# A nanobody against a glycosyl transferase family 3 N-terminal domain-containing protein

A loop methionine, flanked by a proline and acidic side chains, marked this site on a glycosyl transferase family 3 N-terminal domain-containing protein from Gammaproteobacteria. The binder was a 119-residue nanobody, and each variant was made from and compared with the current lead. All structures and changes in binding were computed, not measured.

Target sequence: MQDEDIMTGEMLVETVENQLADGNPIQVKETLMRLMMTGTPREEAIEMIACALSVEVFDVVKNGGSFDLKRYAENLSALPDMPWEFED

Starting nanobody: QGQLVESGGGLVQPGGSLRLSCADAGSTYKTILMAWYRQAPGKERELVARIWSSGLATYADFVKGRFTISRDNAKSTLYLQMNSLKPEDTAMYYCARLAFTNGGLTRYWGQGTRVTVSA

In silico complex, binder last:
Amino acid sequence: MQDEDIMTGEMLVETVENQLADGNPIQVKETLMRLMMTGTPREEAIEMIACALSVEVFDVVKNGGSFDLKRYAENLSALPDMPWEFED
Amino acid sequence: QGQLVESGGGLVQPGGSLRLSCADAGSTYKTILMAWYRQAPGKERELVARIWSSGLATYADFVKGRFTISRDNAKSTLYLQMNSLKPEDTAMYYCARLAFTNGGLTRYWGQGTRVTVSA
């Protein structure tokens, strides 16, 4: 019974778009600009950012944690690599 | 369907080459990226390479330019060209895809293809 606790891929992408619209956290916009300037199409860059966001969302929803901006920023800076993705 | 099916494994001598293939038999969710992993007996599964739909690829450090990941979006097929093979490359090689689903970010696995590098 965890359907209510699951954030869909569409919701992750929408959350990234909201972060961009709000300018908060600024690291999202900085990362989008970096990825696009190095040749990543915008839609794919948003998907990459959503992968980093999913770490924070999973932690909050499943583990009762808090959003960790430092971890989010570190994971954003690693894109397009995803070092956290070694886990199942 | 939507099952990943690997092929191209086999027995090869050190210094040899193999090309692995992975066919995606159709799925309902958009694939964000695809990857090759490997697992040697008694060891943990480890990333070999990832490729985004744009063709941007990243590699594990141990690859050192010996392997090339590629994808043919028209055929929905992922490849791994493995050159200069060493005995330590002996493992089951697994195809994976990462997709945004109704359950969030989900990784799907193939059943694997065996690579054996031996004199």

Numbering runs sequentially along each chain, not by an antibody scheme, and all substitutions were in the binder.

## Around target Cys51, Met82 and Glu85

The first variant, L105T/R107E, changed CDR3, where Leu105 rested on target Cys51 and Arg107 formed a salt bridge with target Glu85 and hydrogen-bonded to its backbone. Predicted affinity was lower. No reliable pose emerged; repulsion between glutamates was plausible, although the lost leucine may also have mattered.

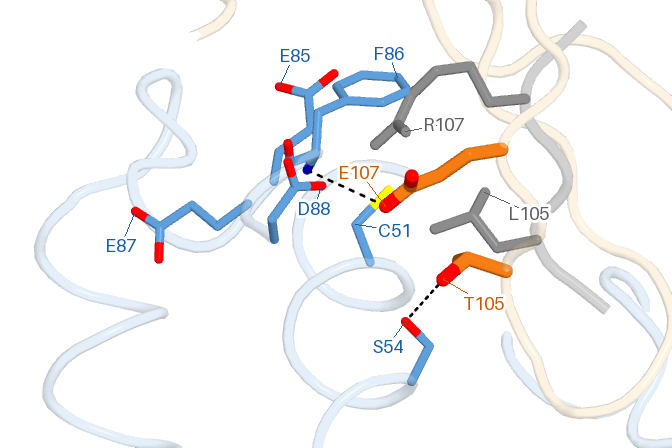
L105T/R107E near target Cys51, Ser54 and Glu85, with old side chains gray, new ones orange and target residues blue. Dashes in these pictures mark polar contacts in a single prediction; some don't hold up in repeat predictions, and the text doesn't count them.

L33N replaced a CDR1 leucine that lay against target Met82. The variant was predicted to bind far more tightly and became the current lead. Asn33 only grazed the methionine. Binder Trp52 traded contact with target Glu44 for Cys51, while binder Arg50 lost its bonds to target Asp81 and the Met82 backbone. These shifts did not readily explain the gain.

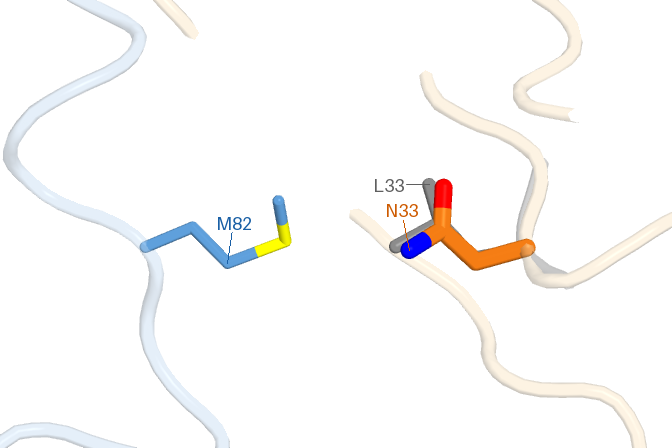
L33N beside target Met82.

## The target's helices and Pro80 loop

F100Y added a hydroxyl to a CDR3 ring that touched target Gly9, Val13, Glu47 and Ala50. The predicted effect was strongly negative. Tyrosine kept all but the Ala50 contact, and its hydroxyl may have been costly to bury against a largely nonpolar patch.

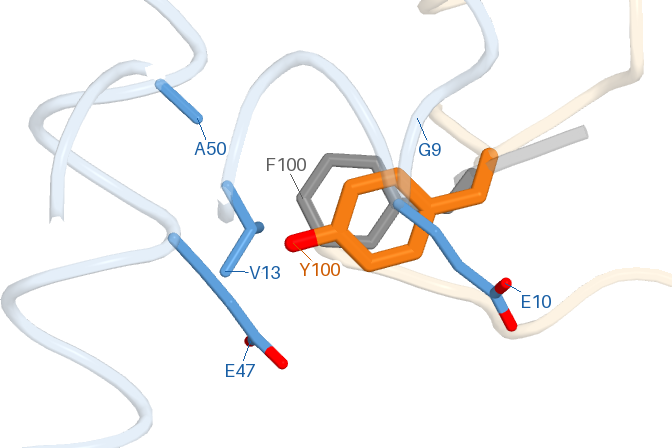
F100Y among target Gly9, Val13, Glu47 and Ala50.

I32W/R50Y altered CDR1's Ile32, which sat on target Cys51, and CDR2's Arg50, which lay along target Met82 and paired with Glu85. Predicted affinity was much lower, and the complex could not be modelled with confidence. Crowding by tryptophan or loss of the salt bridge could have been responsible.

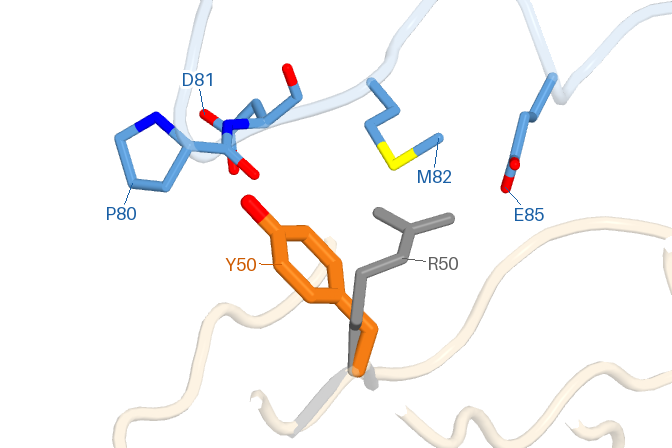
R50Y, overlaid on the earlier pose, near target Met82 and Glu85.

In CDR2, T58I replaced a threonine touching target Pro80 and Asp81. Predicted affinity was essentially unchanged, so threonine stayed. Isoleucine touched only the proline, suggesting that the hydroxyl contributed little.

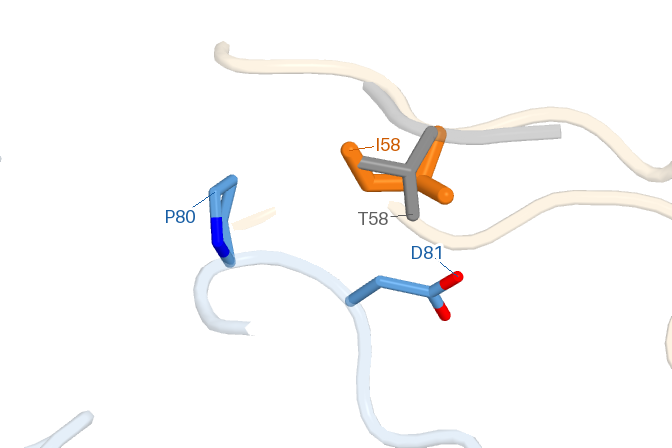
T58I beside target Pro80 and Asp81.

W52N exchanged the CDR2 tryptophan that contacted target Met48, Cys51, Pro80 and Met82 and hydrogen-bonded to the Pro80 backbone. This variant was predicted to bind far more weakly. It had no dependable pose, probably because a small amide could not cover so broad a hydrophobic surface.

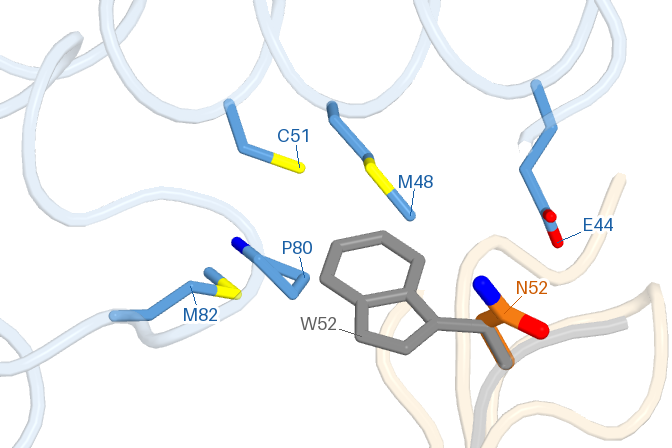
W52N, overlaid on the earlier pose, among target Met48, Pro80 and Met82.

N102D/L105V changed CDR3, where Asn102 brushed target Thr8 and Leu105 met target Cys51 and Ser54. The predicted effect was positive, and both substitutions entered the current lead. Asp102 skimmed target Ile6, Met7 and Thr8, while Val105 kept only the serine contact. Binder Ser54 reached target Pro41, and binder Trp52 left target Cys51. The nanobody may have settled more comfortably, but neither substitution could be credited alone.

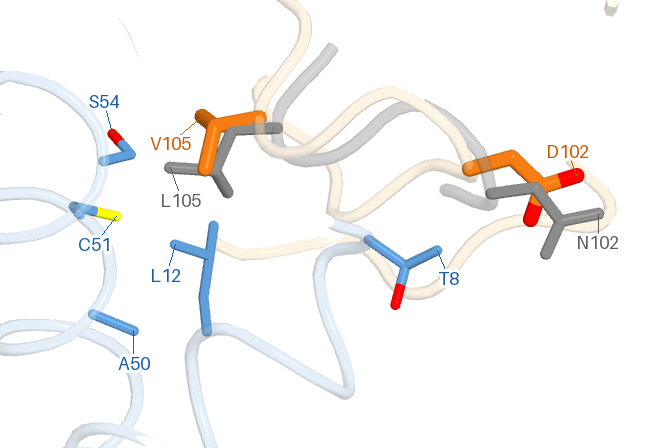
N102D/L105V near target Thr8, Cys51 and Ser54.

## CDR2 and the target's methionines

R50H/G104K replaced the arginine that contacted target Met82 and Glu85, and a CDR3 glycine bonded backbone to backbone with target Met7. Predicted affinity fell sharply, and no convincing pose was found. Histidine, shorter and mostly neutral, probably could not maintain the salt bridge, and lysine may have strained the loop.

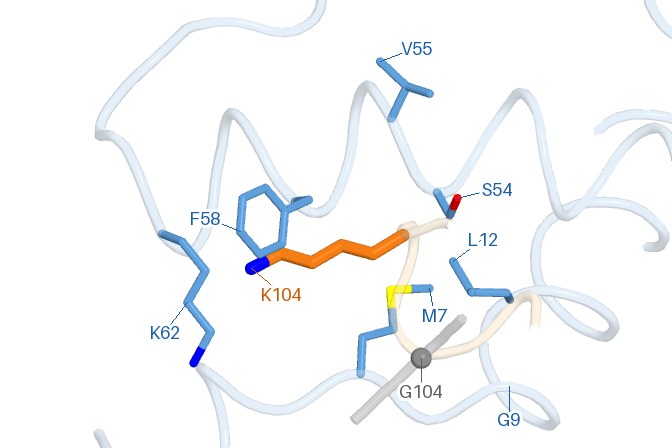
G104K, overlaid on the earlier pose, near target Met7, Leu12 and Ser54.

R50K/W52V changed both CDR2 residues resting on target Met82; the arginine also paired with target Glu85, and the tryptophan met target Met48 and Pro80. Much weaker binding was predicted. The placement was uncertain, but keeping a positive charge apparently did not suffice when both side chains shrank.

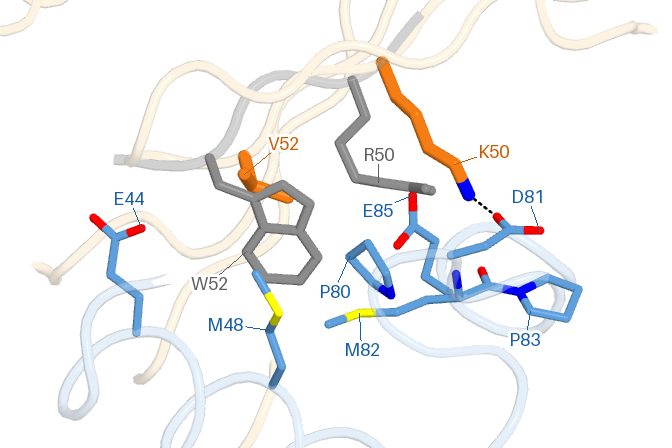
R50K/W52V near target Met48, Pro80, Met82 and Glu85.

W52E put a carboxylate where the indole had covered target Met48, Pro80 and Met82. The predicted effect was again strongly negative, with no trustworthy pose. An acid was probably ill suited to a hydrophobic patch already ringed by negative charge.

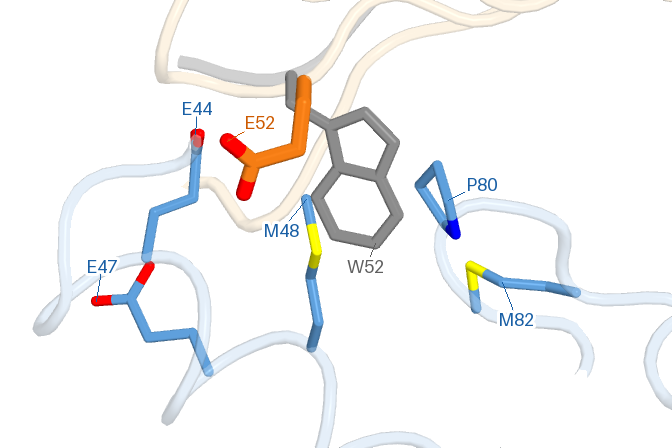
W52E, overlaid on the earlier pose, near target Glu44, Met48 and Met82.

W52L/S54R replaced that same tryptophan along with binder Ser54, which touched target Pro41 and hydrogen-bonded to target Glu44. Predicted affinity was far lower, and the binding geometry was unresolved. Leucine lacked the indole's breadth and hydrogen-bond donor, while arginine may have been too large for the serine's place.

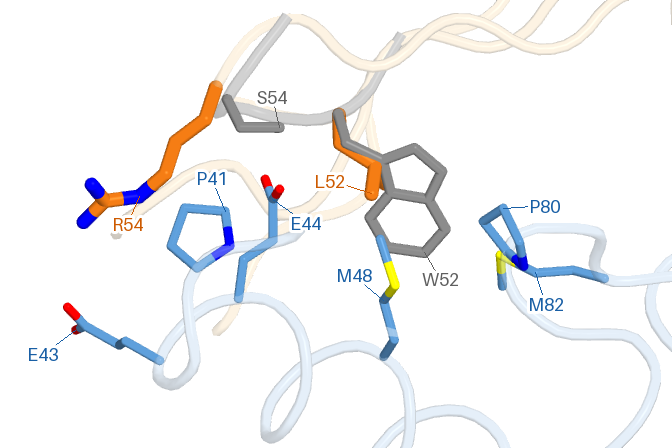
W52L/S54R, overlaid on the earlier pose, near target Pro41, Glu44 and Met48.

W52F/S53R combined another ring at the tryptophan's position with a change to Ser53, whose backbone bonded to target Glu44. The variant was predicted to bind more weakly. Phe52 still covered target Met48, Pro80 and Met82 but made no hydrogen bond, and binder Leu98 lost contact with target Met82. Arg53 kept the backbone bond and added salt bridges to target Glu43 and Glu47, which apparently did not offset the losses.

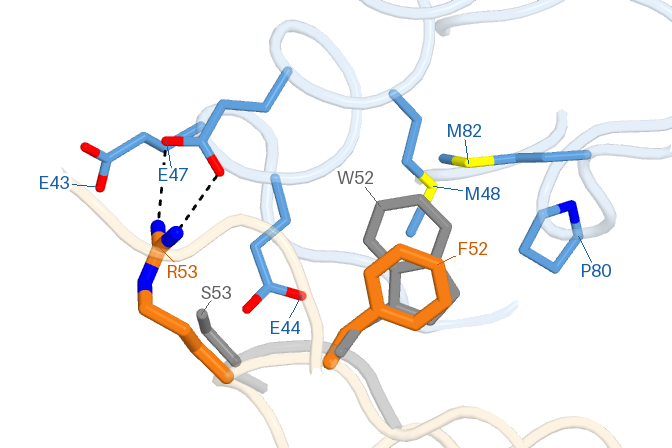
W52F/S53R near target Glu43, Glu47, Pro80 and Met82.

## Around target Gly9 and Glu47

T101S/G104S altered CDR3 residues whose backbones hydrogen-bonded to those of target Gly9 and Met7, respectively. Predicted affinity dropped steeply. Both bonds gave way to glancing contacts, and binder Phe100 lost target Val13. Side chains influence backbone shape, so even these modest substitutions may have pulled the loop out of alignment.

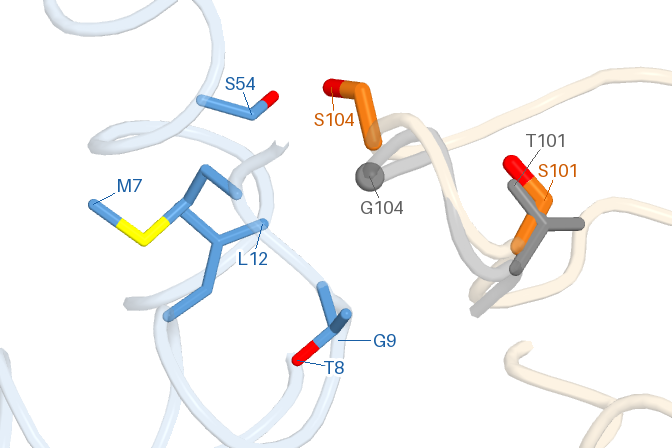
T101S/G104S beside target Met7, Thr8 and Gly9.

L56I/F100L changed a CDR2 leucine on target Pro80 and the CDR3 phenylalanine on target Gly9, Val13, Glu47 and Ala50. Predicted affinity was higher, making this the current lead. Ile56 added target Thr40, while Leu100 retained only target Gly9 and Glu47. Binder Thr58 and Val105 gained target Asp81 and Cys51, respectively, and framework Trp109 replaced binder Leu47 against target Phe86. The benefit may have come from a better overall fit, though its source was not isolated.

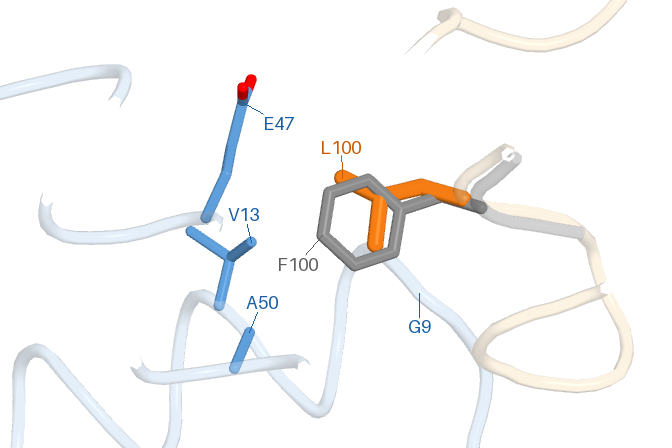
F100L among target Gly9, Val13, Glu47 and Ala50.

T58V/L100H replaced the threonine on target Pro80 and Asp81 and the leucine on target Gly9 and Glu47. Binding was predicted to be far weaker. Val58 preserved its contacts, but His100 kept only the glycine, and among other shifts binder Arg50 lost its salt bridge to target Glu85. Given the results for T58I and F100Y, polarity at position 100 was the likelier cause.

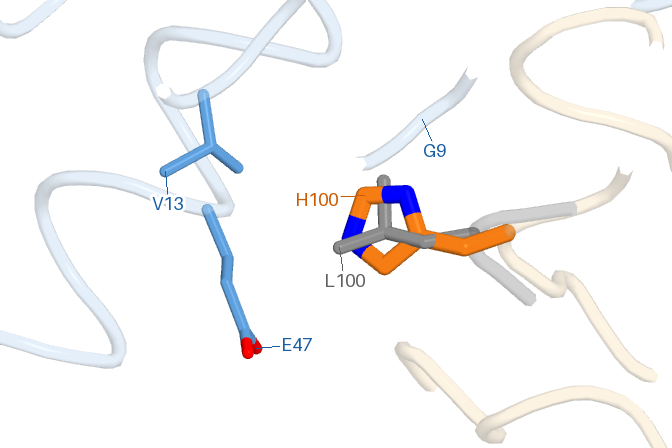
L100H near target Gly9, Val13 and Glu47.

K30Y/W52Y exchanged a CDR1 lysine paired with target Glu43 and Glu47, and the tryptophan on target Glu44, Met48, Pro80 and Met82. The predicted effect was large and negative. No pose was reliable enough to interpret, but the lost charge and the lost indole could both have contributed.

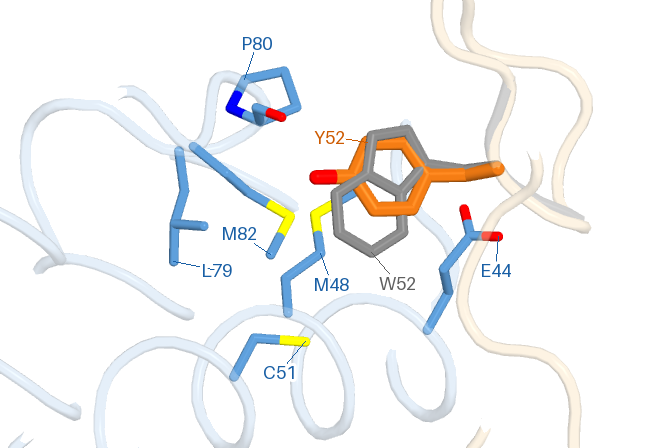
W52Y, overlaid on the earlier pose, near target Met48, Pro80 and Met82.

T101N/D102F changed the CDR3 threonine bonded to the target's Gly9 backbone and the aspartate skimming target Ile6, Met7 and Thr8. Predicted affinity was lower. Those contacts persisted, and binder Leu47 regained target Phe86, so the contacts offered no clear explanation.

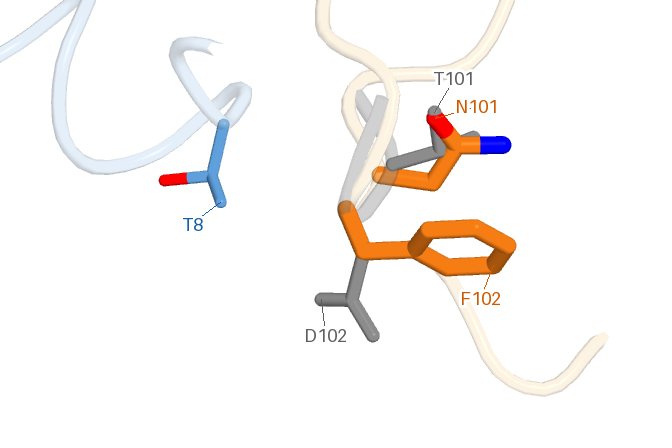
T101N/D102F beside target Thr8.

## The whole interface

The best design of the series carried L33N/L56I/F100L/N102D/L105V. It was predicted to bind far more tightly than the starting nanobody, with a confidently modelled interface.

Final nanobody: QGQLVESGGGLVQPGGSLRLSCADAGSTYKTINMAWYRQAPGKERELVARIWSSGIATYADFVKGRFTISRDNAKSTLYLQMNSLKPEDTAMYYCARLALTDGGVTRYWGQGTRVTVSA

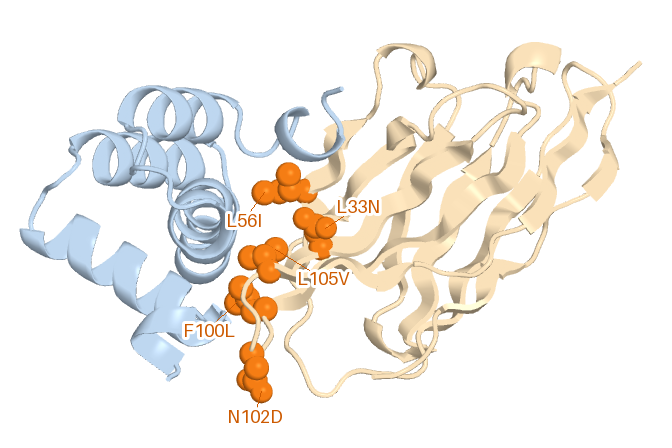
The final complex, with the target pale blue, the binder pale orange and side chains differing from the start as orange spheres.

The predictions favored a binder built around Trp52, whose indole covered target Met48, Pro80 and Met82 and donated a hydrogen bond to the backbone. Around it, they favored Lys30 facing target Glu43 and Glu47, Arg50 and Arg107 facing target Glu85, and small serines at binder positions 53 and 54 beside target Glu44. Binder Thr101 and Gly104 supported backbone pairing with target Gly9 and Met7. These surrounding preferences were less certain because they rested on paired substitutions.

Elsewhere in the binder, the predictions preferred asparagine to leucine at 33 and a nonpolar side chain at 100, and they favored Ile56 with Leu100 and Asp102 with Val105. Position 58 tolerated isoleucine. They argued against replacing the tryptophan, putting polar rings at 100, removing the positive charges that met the target's glutamates, or disturbing the CDR3 backbone bonds.